Engineer: What is the target?

Analyst: An N-acetyltransferase from Gammaproteobacteria, possibly one domain of it. The site spans helices and loops, mixing prolines and aromatic rings with charged side chains.

Engineer: The target sequence is: MDIDKYRVGLAERKHIRVLPDIERAAAARFPDEVLTPEIRTSTVPVEQLEAAHAEGRLWTAVTATGEPVGFAIAMREADTAFLQEIDVHPAHQKRGLGRQLIAHVIDWAHAQQLAWLTLTTFEYVPWNAPFYSRLGFRKLTECELSRELRERLEEERERGLRQRVAMRLEIGLEPPGDATHATCSRARAS

The starting nanobody is: QVKLQESGGGLVQPGESLTLSCAVSVRLDDDDVLGWYRQAPGKQREMVASIFSDGDAYYLDSVKGRFTVSRDNTKNTVKLQMNSLKPEDTAIYYCNAWIYEDGKIKLYWGQGTQVTVSS

Analyst: Numbering is sequential along each chain. All structures and binding effects here are computed, not measured. Substitutions are always in the binder, and each mutant is compared with the parent, the best design so far.

Engineer: Take Asp31Tyr, Asp56Asn and Leu107Pro. Asp31 grazes target Lys94, Asp56 salt-bridges target Arg134, and Leu107 brushes target Pro31 and Glu33.

Analyst: Together they are predicted to weaken binding greatly. Tyr31 rests on target Lys94 and Pro107 on target Pro31, but neutral Asn56 loses the salt bridge, and binder Lys104 loses another to target Asp32. Losing charge pairs probably outweighs the packing.

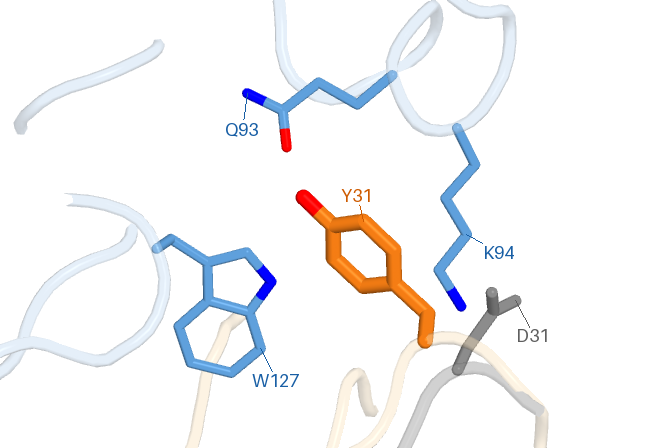
Asp31Tyr near target Gln93, Lys94 and Trp127, with the old binder overlaid on the new pose (old side chain gray, new orange, target blue). In every panel, a dashed line is a polar contact in that particular model; only those that persist from model to model count as bonds in the text.

Engineer: And Phe52Leu, Tyr100Ala and Ile105Pro? Phe52 contacts target Pro126 and Trp127, and Tyr100 target Arg29. Ile105 touches target Arg29, Pro31 and Trp127, with a backbone hydrogen bond to that arginine.

Analyst: This is computed to be strongly unfavorable, with no reliable pose. Proline lacks an amide hydrogen, so it may break that bond.

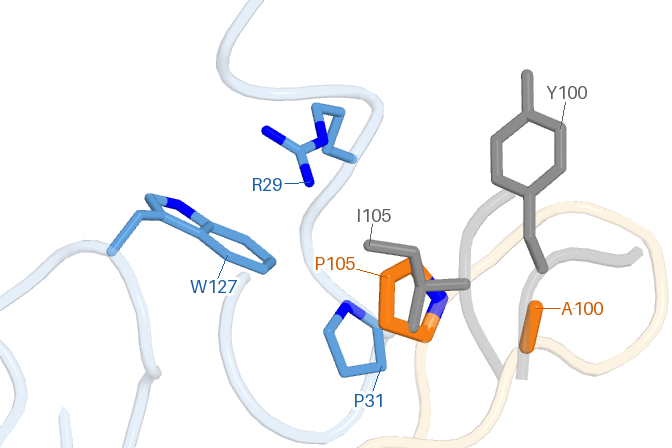
Ile105Pro and Tyr100Ala with target Arg29, Pro31 and Trp127.

Engineer: What about Asp31Glu, Phe52Glu and Ile105Tyr, at positions we have just met?

Analyst: They are predicted to strengthen binding, and this mutant becomes the parent. Glu52 trades ring packing for a salt bridge to target Arg134, Tyr105 keeps isoleucine's contacts, and Glu31 still only grazes target Lys94. The new charge pair and broader ring may both help.

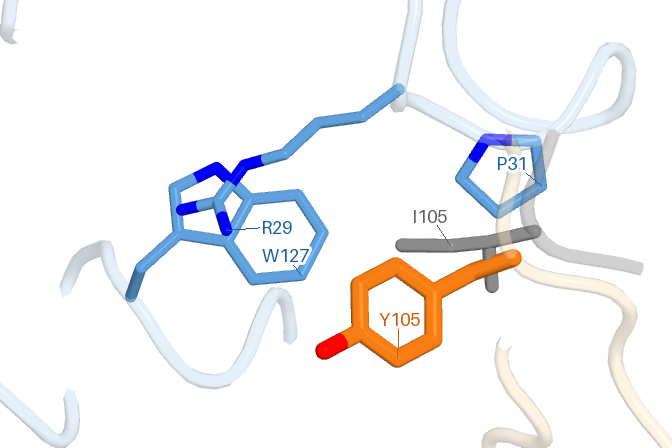
Ile105Tyr with target Arg29, Pro31 and Trp127.

Engineer: Next, Val33Tyr and Tyr105Leu. Val33 touches target Pro126, and Tyr105 lies against target Arg29, Pro31 and Trp127.

Analyst: The pair is computed to be very unfavorable. Tyr33 adds target Lys94 and Trp127, but Leu105 retains only the backbone bond and Trp127 packing. Leucine may cover too little of this patch.

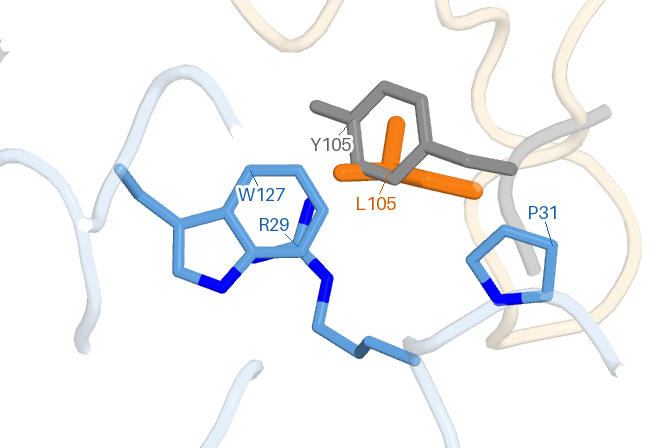
Tyr105Leu with target Arg29, Pro31 and Trp127.

Engineer: Suppose Tyr105Arg replaces that ring, alongside Asp30Glu, where the backbone hydrogen-bonds to target Lys94?

Analyst: That is predicted to weaken binding sharply. Both backbone bonds survive, but Arg105 loses packing and brings positive charge near target Arg29 and Lys94, probably causing repulsion.

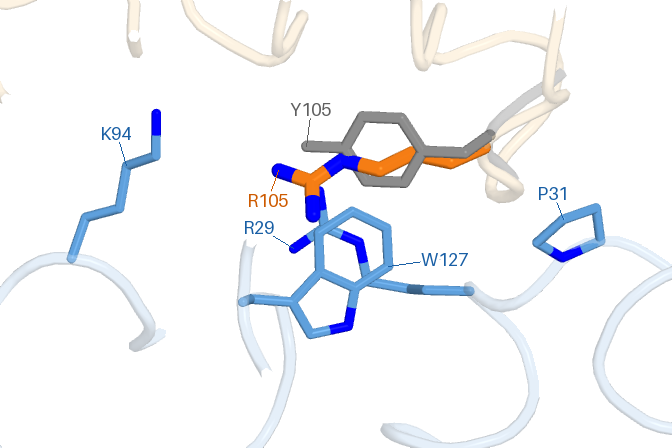
Tyr105Arg with target Arg29, Pro31, Lys94 and Trp127.

Engineer: How about Glu31Leu, Ser50Met and Tyr58Val? Glu31 skims target Lys94 and Ser50 target Pro130. Tyr58 contacts target Pro130 and Ser133 and hydrogen-bonds to target Lys139.

Analyst: They are computed to be unfavorable. Met50 gains packing on target Pro126 and Pro130, but Leu31 has no stable partner. Val58 touches target Pro130 and Arg134 while losing Ser133 and Lys139, perhaps for lack of reach.

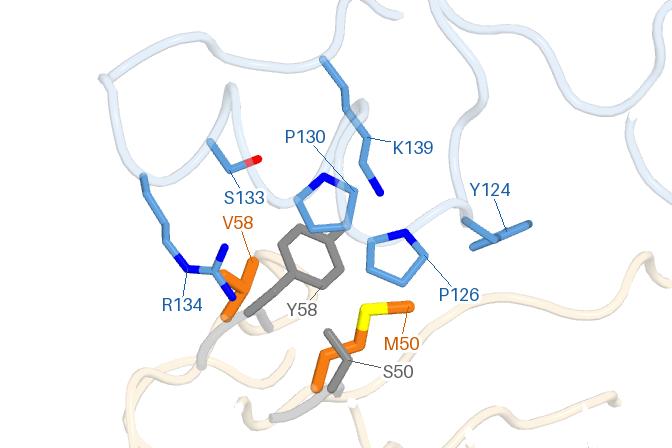
Tyr58Val and Ser50Met with target Pro126, Pro130, Ser133, Arg134 and Lys139.

Engineer: Now Tyr105Arg at the Arg29 patch of the target, paired with Asp56Ser, where aspartate salt-bridges target Arg134.

Analyst: This is predicted to weaken binding greatly. Ser56 hardly reaches its arginine, and Arg105 again sits near positive charges, the likely problem in both mutants carrying it.

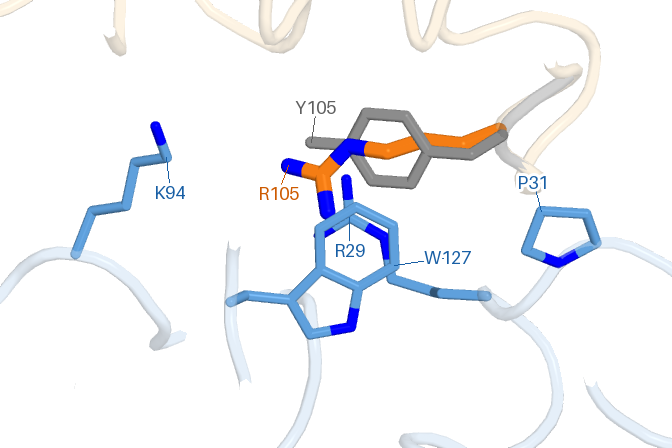
Tyr105Arg with target Arg29, Pro31, Lys94 and Trp127.

Engineer: And Asp56Ser at that same salt bridge, with Tyr100Leu? Tyr100 now only brushes target Arg29.

Analyst: The pair is computed to be favorable and gives the new parent. Leu100 settles against target Arg29, which also gains a salt bridge from binder Glu31. Ser56 leans on target Arg134, so the aspartate seems dispensable, perhaps because binder Glu52 supplies a negative charge nearby.

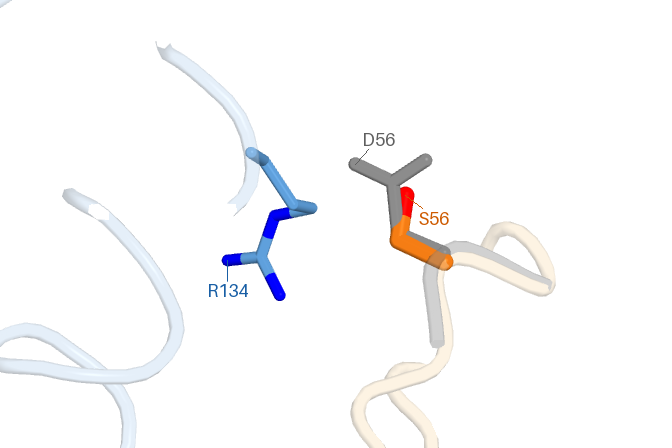
Asp56Ser with target Arg134.

Engineer: Consider Gly103Pro and Tyr105Gly. Gly103 skims target Ala28 and Arg29, and Tyr105 holds its usual patch.

Analyst: They are predicted to weaken binding severely, leaving no trustworthy pose. Glycine removes the ring's packing, and proline may distort the CDR3 loop.

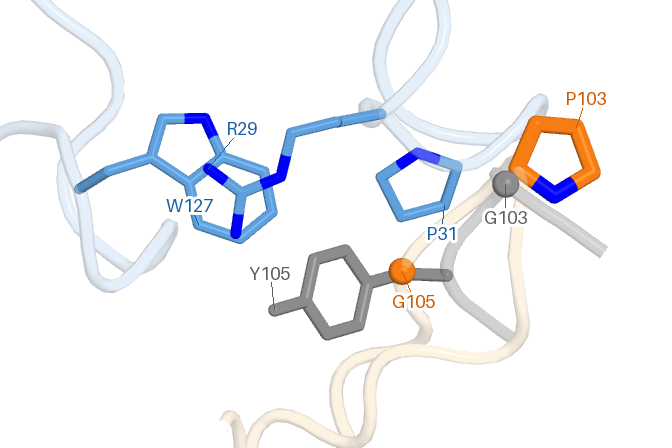
Tyr105Gly and Gly103Pro with target Arg29, Pro31 and Trp127.

Engineer: What of Gly103Lys and Tyr105Trp at those positions, plus Glu31Leu, where glutamate pairs with target Arg29?

Analyst: The set is computed to be strongly unfavorable. Trp105 keeps tyrosine's contacts and Lys103 makes a backbone hydrogen bond to target Arg29. However, the Glu31 salt bridge goes, as does one between binder Glu52 and target Lys94, which may explain the drop.

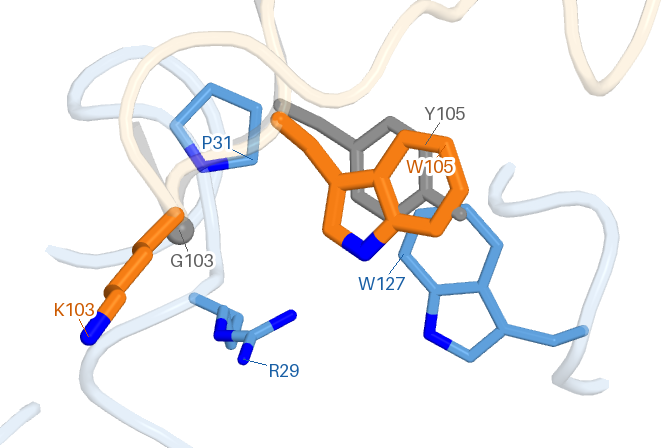
Tyr105Trp and Gly103Lys with target Arg29, Pro31 and Trp127.

Engineer: Then Tyr58Met, Lys104Met and Tyr105Gln. Both tyrosines have the contacts described, and Lys104 salt-bridges target Asp32, close to target Arg40.

Analyst: These are predicted to weaken binding greatly, and no dependable pose emerges. Two rings and a charge pair vanish together, so the cause cannot be singled out.

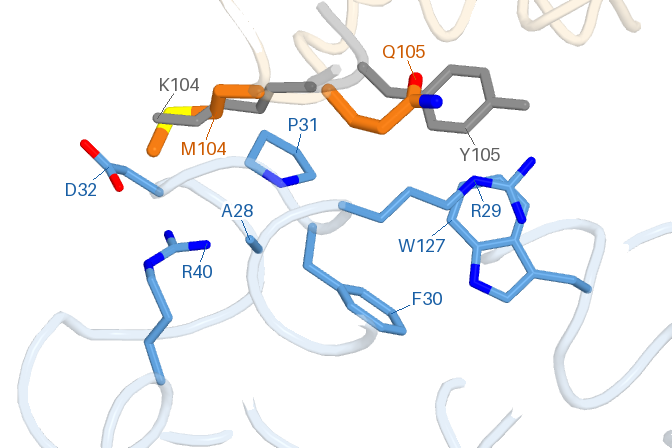
Tyr105Gln and Lys104Met with target Arg29, Pro31, Asp32, Arg40 and Trp127.

Engineer: How do Tyr58Phe, Gly103Ser and Leu107Tyr fare? Tyr58 hydrogen-bonds to target Lys139, Gly103 grazes target Ala28 and Arg29, and Leu107 touches target Pro31.

Analyst: They are computed to be unfavorable. Phe58 keeps its packing but loses the hydrogen bond, Ser103 adds no contact, and Tyr107 also reaches target Glu33. The missing hydroxyl may matter, though it is not isolated.

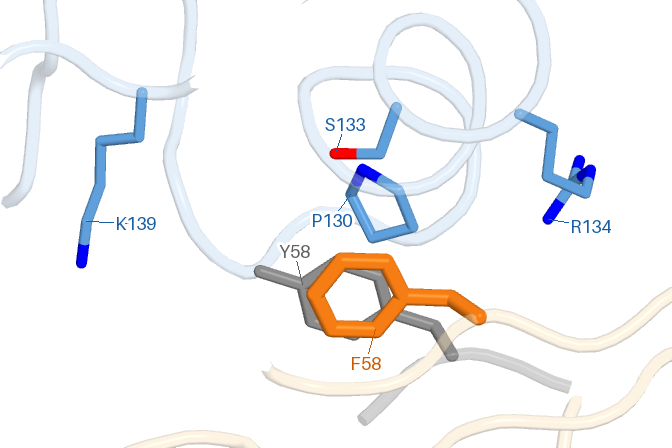
Tyr58Phe with target Pro130, Ser133, Arg134 and Lys139.

Engineer: And Glu31Arg, Tyr58His and Leu100Asn? Glu31 and Leu100 both engage target Arg29, while Tyr58 spans target Pro130, Ser133 and Lys139.

Analyst: The trio is predicted to weaken binding sharply. Arg31 and Asn100 lose steady contact, and His58 keeps only target Pro130. Stripping two partners from target Arg29 is probably costly.

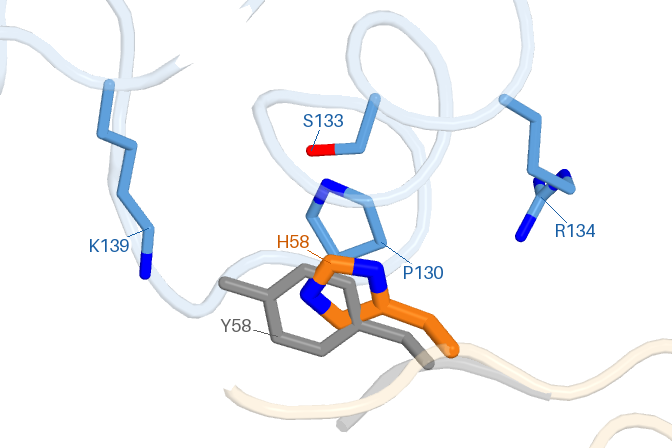
Tyr58His with target Pro130, Ser133, Arg134 and Lys139.

Engineer: Take Leu28Ile, Val33Phe and Leu107Glu. Leu28 has no steady partner, Val33 touches target Pro126, and Leu107 target Pro31.

Analyst: This mutant is predicted to strengthen binding and becomes the parent. Phe33 covers target Pro126 and Trp127, plausibly the gain, since neither Ile28 nor Glu107 makes lasting contact. Binder Tyr58 loses its bond to target Lys139, so that bond appears inessential.

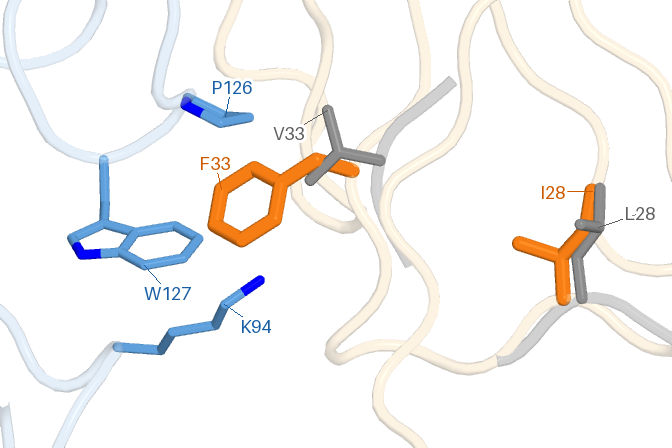
Val33Phe and Leu28Ile with target Lys94, Pro126 and Trp127.

Engineer: What about Phe33Val, Gly103Ser and Tyr105Phe? Both existing rings touch target Trp127, and Gly103 skims target Arg29.

Analyst: They are computed to be unfavorable. Val33 loses target Trp127, while Ser103 and Phe105 preserve the earlier contacts. That fits a benefit from Phe33 without proving it.

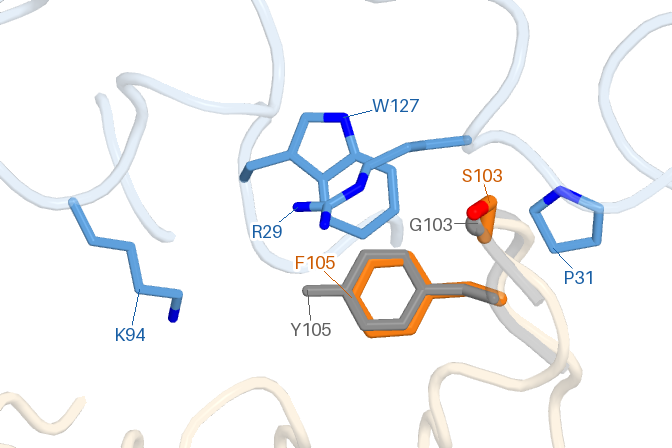
Tyr105Phe and Gly103Ser with target Arg29, Pro31, Lys94 and Trp127.

Engineer: Next, Ser50Tyr, Ala57Glu and Leu100Trp. Ser50 grazes target Pro126, Ala57 grazes target Arg134, and Leu100 rests on target Arg29.

Analyst: These are predicted to weaken binding greatly. Tyr50 presses on the proline, while Glu57 and Trp100 keep the old contacts. Salt bridges from binder Glu31 to target Arg29 and binder Glu52 to target Lys94 disappear, perhaps displaced by the added bulk.

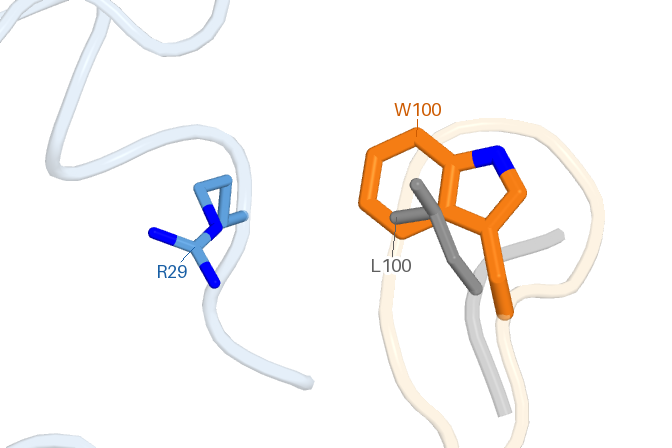
Leu100Trp with target Arg29.

Engineer: And Asp32Lys with Trp98Lys? Asp32 has no stable contact, and Trp98 lies against target Pro31, Val125, Pro126 and Trp127.

Analyst: The pair is computed to be severely unfavorable, without a credible pose. A charged, flexible lysine is probably a poor replacement for a broad ring on this nonpolar surface.

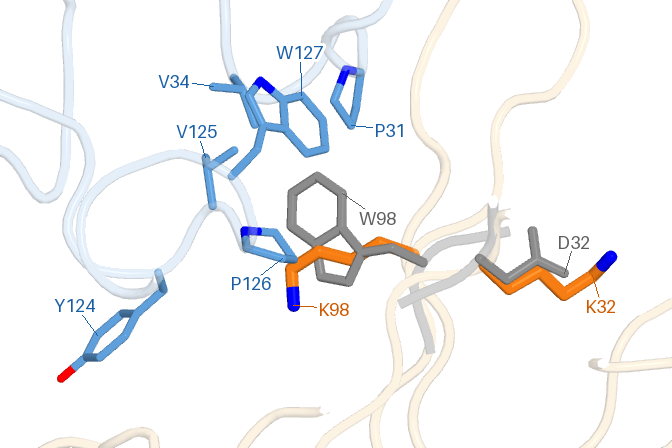
Trp98Lys and Asp32Lys overlaid on the parent's pose, with target Pro31, Val125, Pro126 and Trp127.

Engineer: What about Asp32Arg, Ser56Asn and Gly103Tyr? Asp32 lacks a partner, Ser56 touches target Arg134, and Gly103 skims target Ala28 and Arg29.

Analyst: They are predicted to weaken binding substantially. Tyr103 gains a backbone hydrogen bond to target Arg29, but binder Glu31 loses its salt bridge there. Asn56 barely reaches its arginine and Arg32 finds no partner. Extra positive charge may suit this basic site poorly.

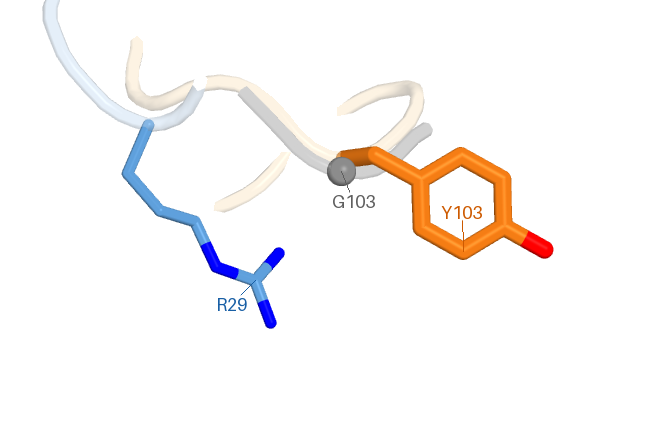
Gly103Tyr with target Arg29.

Engineer: Which design is best overall?

Analyst: The current parent, carrying Leu28Ile, Asp31Glu, Val33Phe, Phe52Glu, Asp56Ser, Tyr100Leu, Ile105Tyr and Leu107Glu. It is predicted to bind far more strongly than the start, with a confidently modelled interface.

Its sequence is: QVKLQESGGGLVQPGESLTLSCAVSVRIDDEDFLGWYRQAPGKQREMVASIESDGSAYYLDSVKGRFTVSRDNTKNTVKLQMNSLKPEDTAIYYCNAWILEDGKYKEYWGQGTQVTVSS

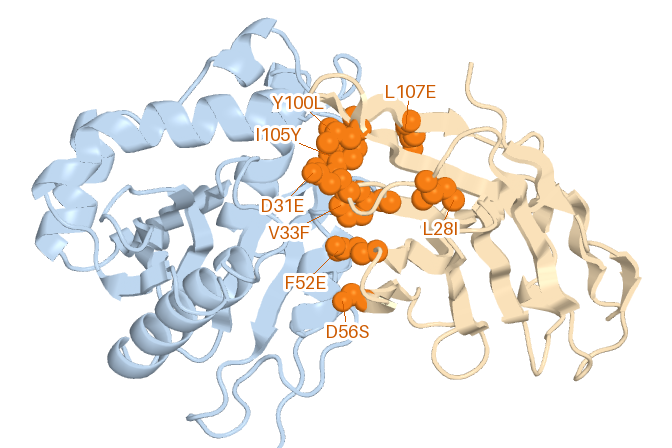
The final complex, target pale blue and binder pale orange, with side chains that differ from the start as orange spheres.

Engineer: So what does this target want?

Analyst: The predictions favor aromatic rings on its nonpolar patches: binder Trp98, Phe33 and Tyr105 around target Trp127 and the prolines at 31 and 126, and binder Tyr58 on target Pro130. The unchanged framework residues Tyr37 and Met47 meet target Tyr124.

They also favor complementary charges: binder Glu31 with target Arg29, binder Glu52 with target Lys94 and Arg134, and binder Lys104 with target Asp32. Target Arg29 also takes nonpolar packing from binder Leu100 and a backbone bond from binder Tyr105.

In the binder, they disfavor positive charge at 31, 32, 98 or 105, proline at 103, 105 or 107, bulk at 50 or 103, and replacing either Tyr58 or Tyr105. Because substitutions always come in groups, each single-position preference remains an inference.